# Mutating a minibinder against a DUF551 domain-containing protein

The target is a small protein containing DUF551, a domain of unknown function. Its binding site is mostly loop, covering Glu20 to Trp23, a stretch from Met42 to Thr49, and Gly56 to Ser58, with Lys50 and Ile53 contributed by a helix.

Target sequence: MDDNGNQWVNVEHRLPESKEGMWSKEVIALTDTGDVFKLSCMGSYWQRTKAFIDSGASKVTHWMPLNYPDD

The starting binder has 88 residues and faces the site mainly with its first two helices.

Starting binder sequence: LSALKRAVIRRILSLLESLNSYWDILKKEKSKKAIRVRKIIRITIDKLHEKASKLPFASDKDAAFLLGEDGIEEIVEEVSAFVKKLAQ

Every structure and binding outcome here comes from computation, and none has been measured. Each variant is built on the template, the best design so far, and compared with it.

## The center and edges of the site

The first variant is R6K+L16F+H49N. In the starting binder, Arg6 packs against target Glu20 and Leu16 against target Tyr45. His49 nestles among target Trp23, Tyr45, Gln47 and Arg48, hydrogen-bonding to the tyrosine. Predicted binding of this mutant is greatly diminished, and no reliable complex emerges. Asparagine may be too small to replace the histidine ring, or phenylalanine may crowd Tyr45.

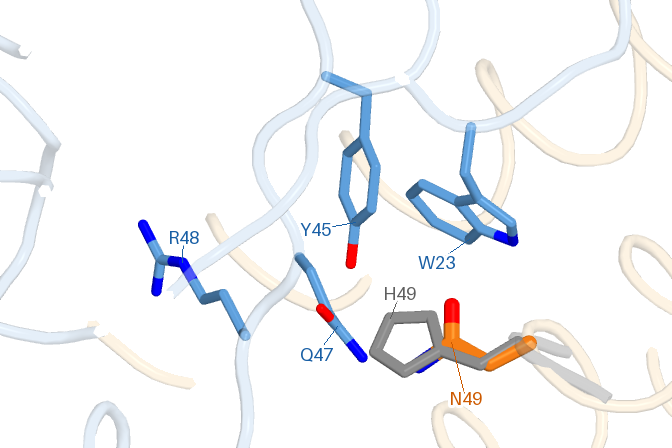
H49N laid onto the template's pose near target Trp23, Tyr45, Gln47 and Arg48, with the old side chain gray, the new one orange and target residues blue. Each close-up shows one of several predicted models, with close polar atoms joined by dashes; the text goes by what most predictions agree on, which may be fewer bonds.

Next comes L1N+K27Y+S53I. Binder Leu1 rests on target Glu20, Lys27 hydrogen-bonds to target Ser58 and the Gly56 backbone, and Ser53 hydrogen-bonds to target Trp23. This variant is predicted to bind far worse, and its placement is uncertain. Isoleucine has no hydroxyl and tyrosine lacks lysine's flexible reach, so both polar attachments may suffer.

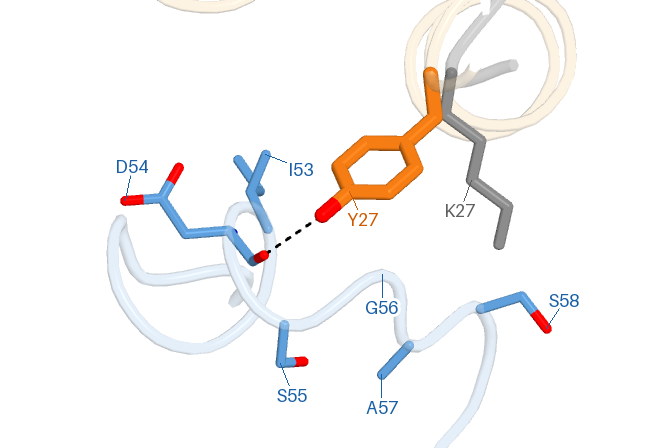
K27Y beside the target segment from Ile53 to Ser58.

L1N+R10H+W23M+S53Y changes Leu1 and Ser53 again, along with binder Arg10, which grazes target Glu20, and binder Trp23, which packs on target Ile53. The binder ends up binding much worse in the prediction, without a dependable pose. Tyrosine may be too bulky for serine's place, while methionine offers Ile53 no flat ring.

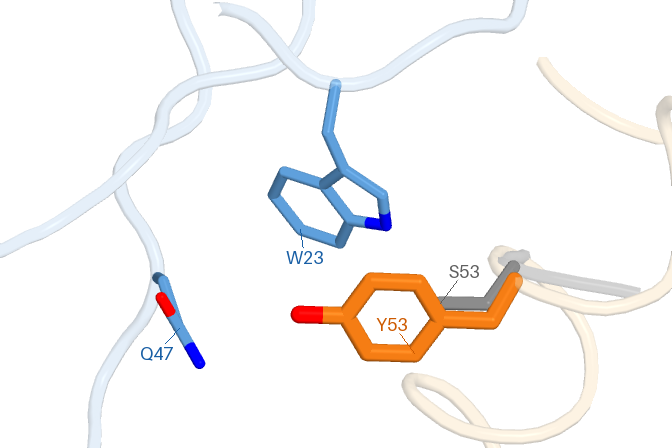
S53Y near target Trp23 and Gln47.

## Helix 1 and the loop bearing Tyr45 and Arg48

E17P+K27L replaces binder Glu17, which lies against target Tyr45, and Lys27, the partner of target Gly56 and Ser58. The computed call is sharply weakened binding, with no convincing arrangement of the chains. Either mutation could be responsible: proline tends to disrupt a helix, and leucine's side chain cannot donate hydrogen bonds.

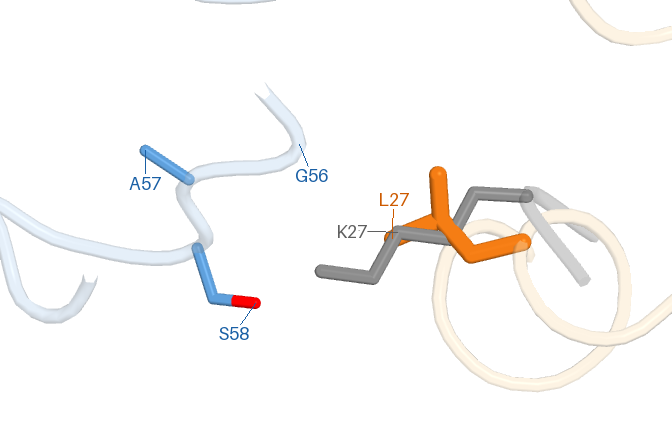
K27L laid onto the template's pose beside target Gly56, Ala57 and Ser58.

In E17R+N20D+R42T, Glu17 changes together with binder Asn20, which packs on target Arg48, and binder Arg42, which touches target Ile53 and forms a salt bridge with Asp54. The calculations indicate that this set strongly favors complex formation, and it becomes the template.

Arg17 keeps the Tyr45 contact and adds a hydrogen bond to target Ser44. Asp20 forms a salt bridge with Arg48, and both packs on and hydrogen-bonds to Tyr45. Thr42 retains Ile53 but gives up the salt bridge. Elsewhere, binder Ala52 gains target Trp23, His49 lets go of Tyr45, and Asp24 leaves target Ser58. The new polar bonds plausibly outweigh the losses, though no single mutation can be credited.

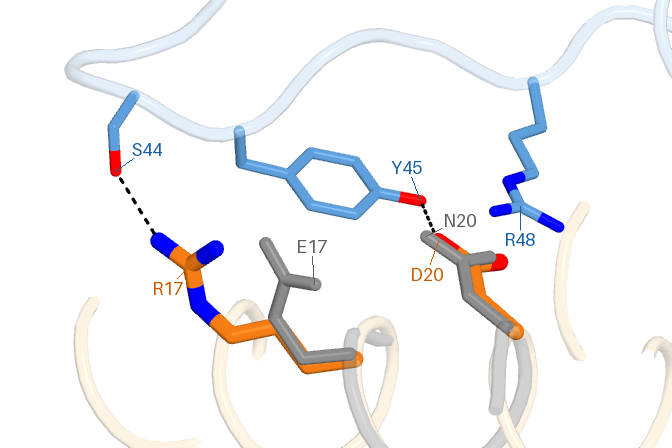
N20D and E17R with target Ser44, Tyr45 and Arg48.

I9L+D24L+A52F+F57I spans both helices. Binder Ile9 packs on target Gly21 and Met42, Asp24 pairs with target Arg48, Ala52 sits against target Trp23, and Phe57 brushes target Met22. Modelled binding falls steeply, and the binder finds no trustworthy position. Leucine cannot keep Asp24's salt bridge, and phenylalanine may not fit where alanine did.

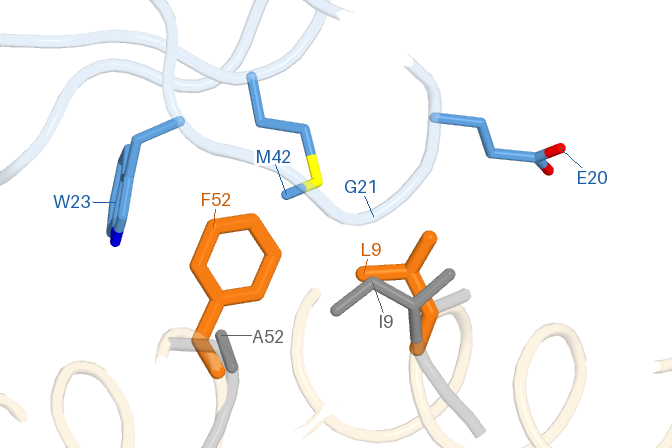
A52F and I9L near target Glu20, Gly21, Trp23 and Met42.

I9V+D20N+S53V shortens binder Ile9, neutralizes Asp20 beside target Tyr45 and Arg48, and removes the Ser53 hydroxyl that bonds to target Trp23. The prediction is much poorer binding. Val9 reaches Gly21 but not Met42, Asn20 keeps only its packing on Arg48, and Val53 hardly meets Trp23. His49 regains its hydrogen bond to Tyr45, apparently too little to compensate.

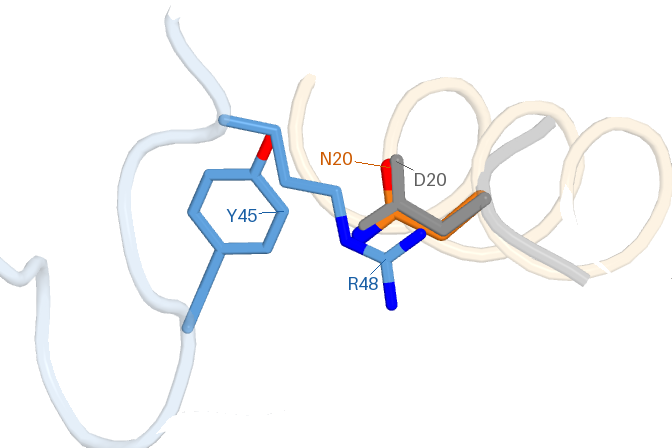
D20N beside target Tyr45 and Arg48.

L1I+L13S+L16K+S53A alters binder Leu1, now only skimming target Glu20 and Gly21; Leu13, which covers target Met42 and Tyr45; Leu16, also on Tyr45; and Ser53. The binder is expected to bind far worse, and no pose can be trusted. Polar replacements for the two central leucines probably break up a hydrophobic patch, and alanine cannot keep serine's hydrogen bond.

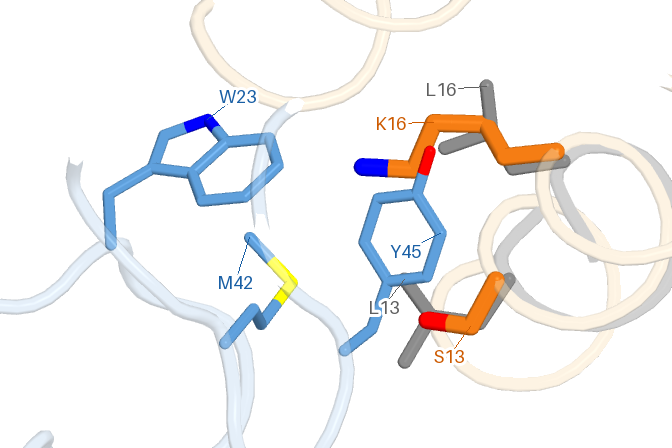
L13S and L16K laid onto the template's pose near target Trp23, Met42 and Tyr45.

R17D+D20V+T42L revisits the binder residues contacting target Ser44 and Tyr45 (Arg17), Tyr45 and Arg48 (Asp20), and Ile53 (Thr42). The computed verdict is weaker binding. Asp17 scarcely reaches Tyr45, Val20 merely packs on Arg48, and Leu42 stays on Ile53. Asp24 loses its salt bridge and Ala52 leaves target Trp23, while His49 returns to Tyr45 and Asp24 to Ser58. Losing the polar network around this loop is the likely cost.

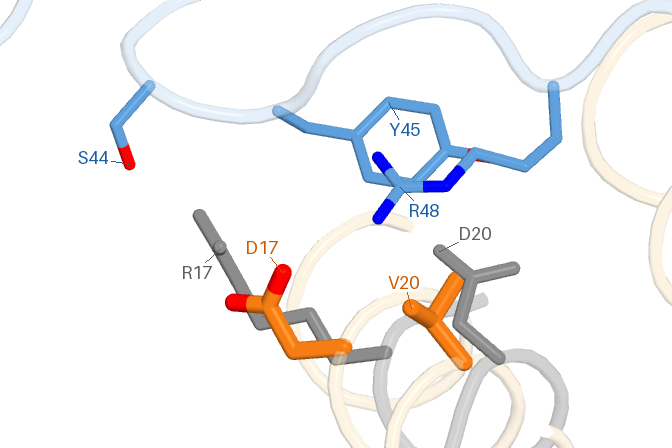
D20V and R17D with target Ser44, Tyr45 and Arg48.

## The surfaces facing target Ile53 and Trp23

W23I+I45F+H49V changes binder Trp23, on target Ile53; Ile45, lightly touching target Arg48 and Ile53; and His49, against target Trp23 and Arg48. The calculations strongly disfavor this complex and yield no reliable structure. Smaller, branched side chains may leave gaps where two rings sat, and phenylalanine may crowd its neighbors.

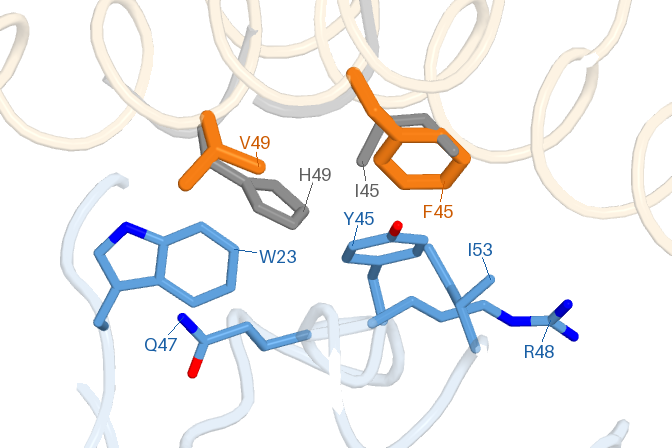
H49V and I45F laid onto the template's pose near target Trp23, Tyr45, Gln47, Arg48 and Ile53.

W23Y+A87Q swaps the binder ring on target Ile53 and changes Ala87, which has no steady target contact. Predicted binding is enhanced, and this variant becomes the template. Tyr23 still packs on Ile53, Thr42 eases away from it, and Gln87 stays clear of the target. Tyrosine evidently can cover this spot, but the contacts do not explain the gain.

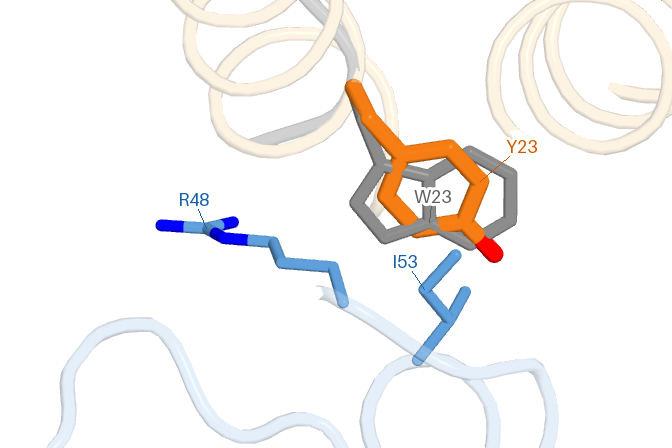
W23Y beside target Arg48 and Ile53.

H49M+P56D replaces binder His49, packed among target Trp23, Gln47 and Arg48, and Pro56, which rests on target Met22. The variant is predicted to bind far worse, with its docking unresolved. Flexible methionine may be a poor substitute for a flat, polar ring, and aspartate puts a charge beside a nonpolar side chain.

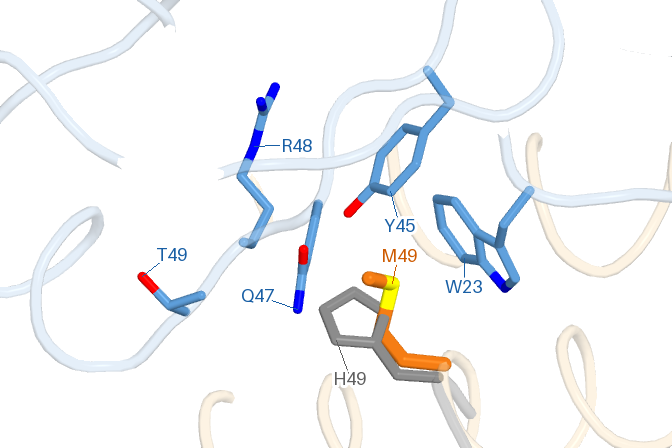
H49M among target Trp23, Tyr45, Gln47, Arg48 and Thr49.

D20N+Y23W restores two starting residues, replacing the aspartate bonded to target Tyr45 and Arg48 and the tyrosine on target Ile53. The binder ends up binding about as well as before in the model, and the template stays. Asn20 only packs on Arg48, and binder Trp23 covers Ile53. Meanwhile, His49 recovers its packing and hydrogen bond with Tyr45, and Thr42 returns to Ile53, perhaps making up the difference. Asp20 thus appears dispensable here, which suggests that the drop with I9V+D20N+S53V owes more to the valines.

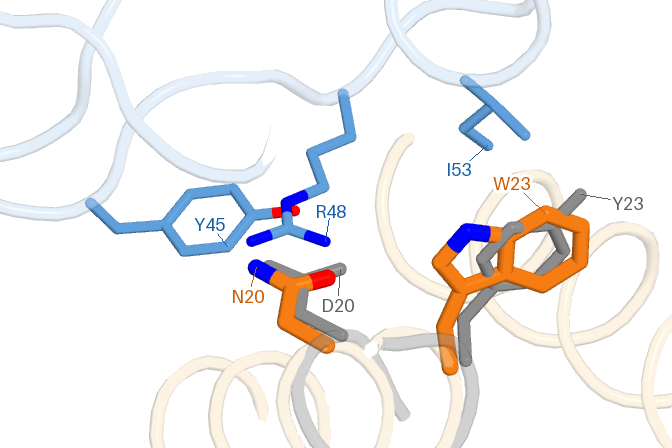
D20N and Y23W with target Tyr45, Arg48 and Ile53.

Y23P+T42V+I45L+S53N changes binder Tyr23 on target Ile53, the marginal Thr42 and Ile45 nearby, and Ser53 at target Trp23. The computed call is greatly weakened binding. Pro23 still meets Ile53, Val42 reaches target Lys50, Leu45 remains marginal, and Asn53 loses the hydrogen bond. Binder Arg38 gains bonds to target Ile53 and Asp54, and His49 a backbone hydrogen bond to Trp23, but Asp20 leaves Tyr45 and Asp24 loses its salt bridge. Proline may distort helix 1 and displace both aspartates.

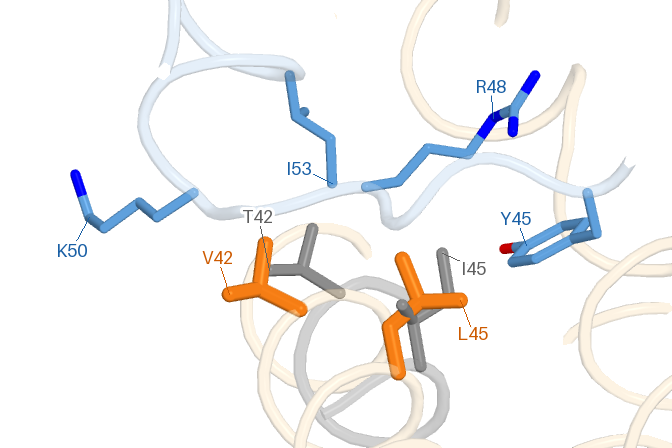
I45L and T42V near target Tyr45, Arg48, Lys50 and Ile53.

Y23R+H49F exchanges the binder ring on target Ile53 and the one between target Trp23, Gln47 and Arg48. The calculations weigh heavily against complex formation, leaving no credible pose. Arginine could be repelled by nearby Arg48, while phenylalanine is larger than histidine and lacks its polar nitrogens.

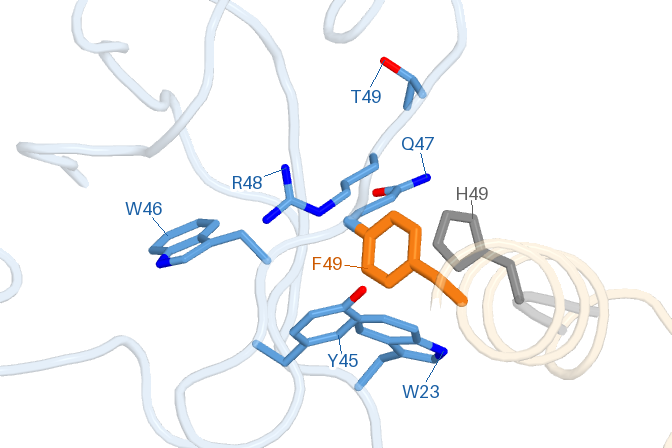
H49F beside target Trp23 and the segment from Tyr45 to Thr49.

## The rim and the patch around Met22 and Met42

R10K+D46E+E77R+L86V involves little of the interface: binder Arg10 grazes target Glu20, and the other residues make no lasting target contact. Modelled binding is enhanced, and all four mutations pass into the template. Glu46 just reaches target Lys50, while Lys10, Arg77 and Val86 have no steady partner. A weak attraction to Lys50 or an effect on the binder's fold is conceivable, but the contacts offer no clear explanation.

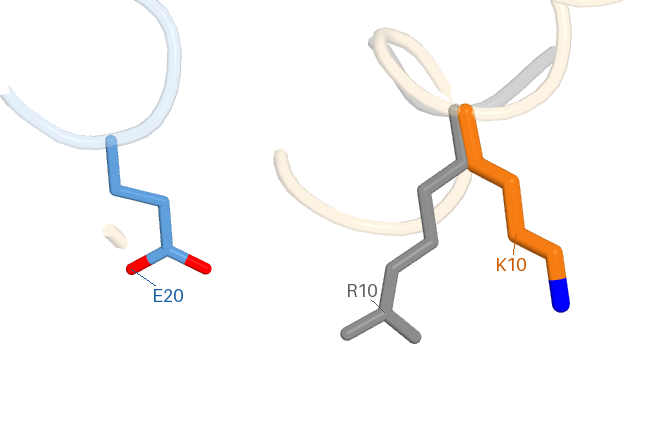
R10K near target Glu20.

I9L+K33E+S53G changes binder Ile9 on target Met42, the noncontacting Lys33, and Ser53, hydrogen-bonded to target Trp23. This variant is expected to bind much worse. Leu9 preserves the Met42 contact and Glu33 stays off the target, but Gly53 hardly touches Trp23, although His49 gains a backbone hydrogen bond to it. The serine's loss is the leading suspect, since glycine has no hydroxyl and also tends to destabilize helices.

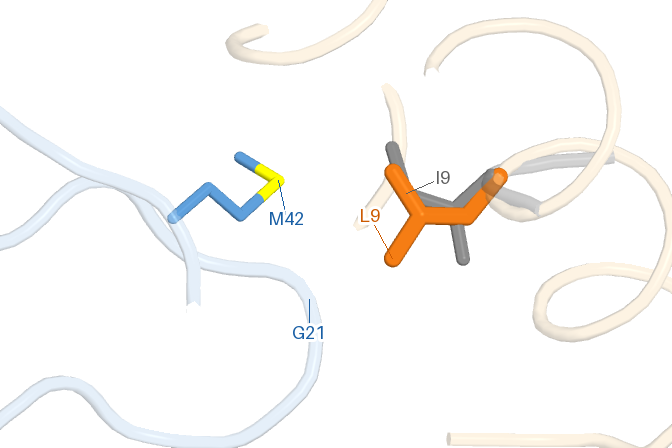
I9L beside target Gly21 and Met42.

K54E+L55V+A58M alters binder residues around the end of helix 2, none in steady contact with the target. The binder ends up with about the same predicted binding, so the template is kept. The new side chains also stay off the target. Binder Ile9 shifts from target Met42 to Gly21, and Phe57 takes over target Met22 from Pro56, apparently an even trade.

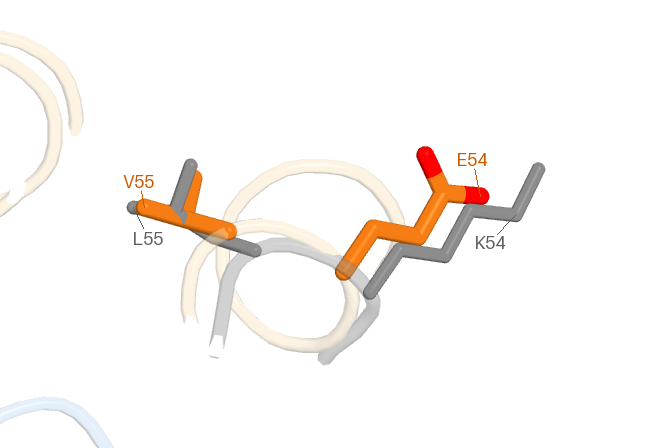
K54E and L55V, with no target residue close enough to be drawn.

I9E+D20E+K27E+F57Y changes binder Ile9 on target Met42, Asp20 on target Tyr45 and Arg48, Lys27 on target Gly56 and Ser58, and Phe57 at the edge of target Met22. The computed call is far weaker binding, with no settled pose. Glutamate probably suits neither the nonpolar contact at position 9 nor the hydrogen-bond donor role at position 27.

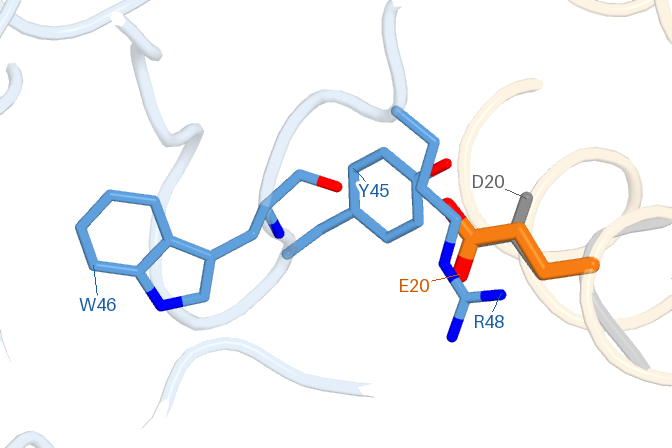
D20E laid onto the template's pose near target Tyr45, Trp46 and Arg48.

## What the target wants from a binder

The best design combines E17R+N20D+R42T, W23Y+A87Q and R10K+D46E+E77R+L86V. It is predicted to bind far better than the start, with a confidently modelled interface.

Final binder sequence: LSALKRAVIKRILSLLRSLDSYYDILKKEKSKKAIRVRKIITITIEKLHEKASKLPFASDKDAAFLLGEDGIEEIVREVSAFVKKVQQ

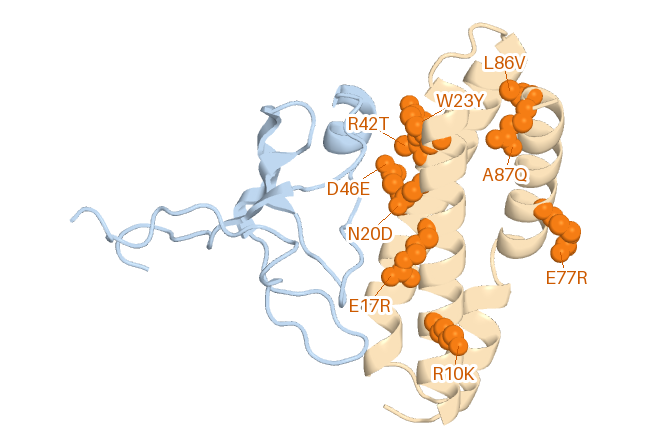
The final complex, with the target pale blue, the binder pale orange and the side chains that differ from the start as orange spheres.

Along helix 1, the predictions favor nonpolar Ile9, Leu13 and Leu16 over target Met42 and Tyr45, with polar partners around them. Binder Arg6 pairs with target Glu20, Arg17 reaches Ser44, Asp20 and Asp24 meet Arg48, and Lys27 bonds to Gly56 and Ser58. Position 20 can also accommodate asparagine. Position 23 appears to want an aromatic ring on target Ile53, either tyrosine or tryptophan.

Along helix 2, they favor His49, small Ala52 and the Ser53 hydroxyl around target Trp23, with Pro56 beside target Met22. The starting salt bridge to target Asp54 appears expendable, and binder positions 54, 55 and 58 tolerate change.

The predictions argue against proline within helix 1, charged or polar residues in the hydrophobic patch, and replacing Lys27, His49 or Ser53. Every variant altering one of those three is computed to bind far worse, although each carries other mutations, so their individual importance remains an inference.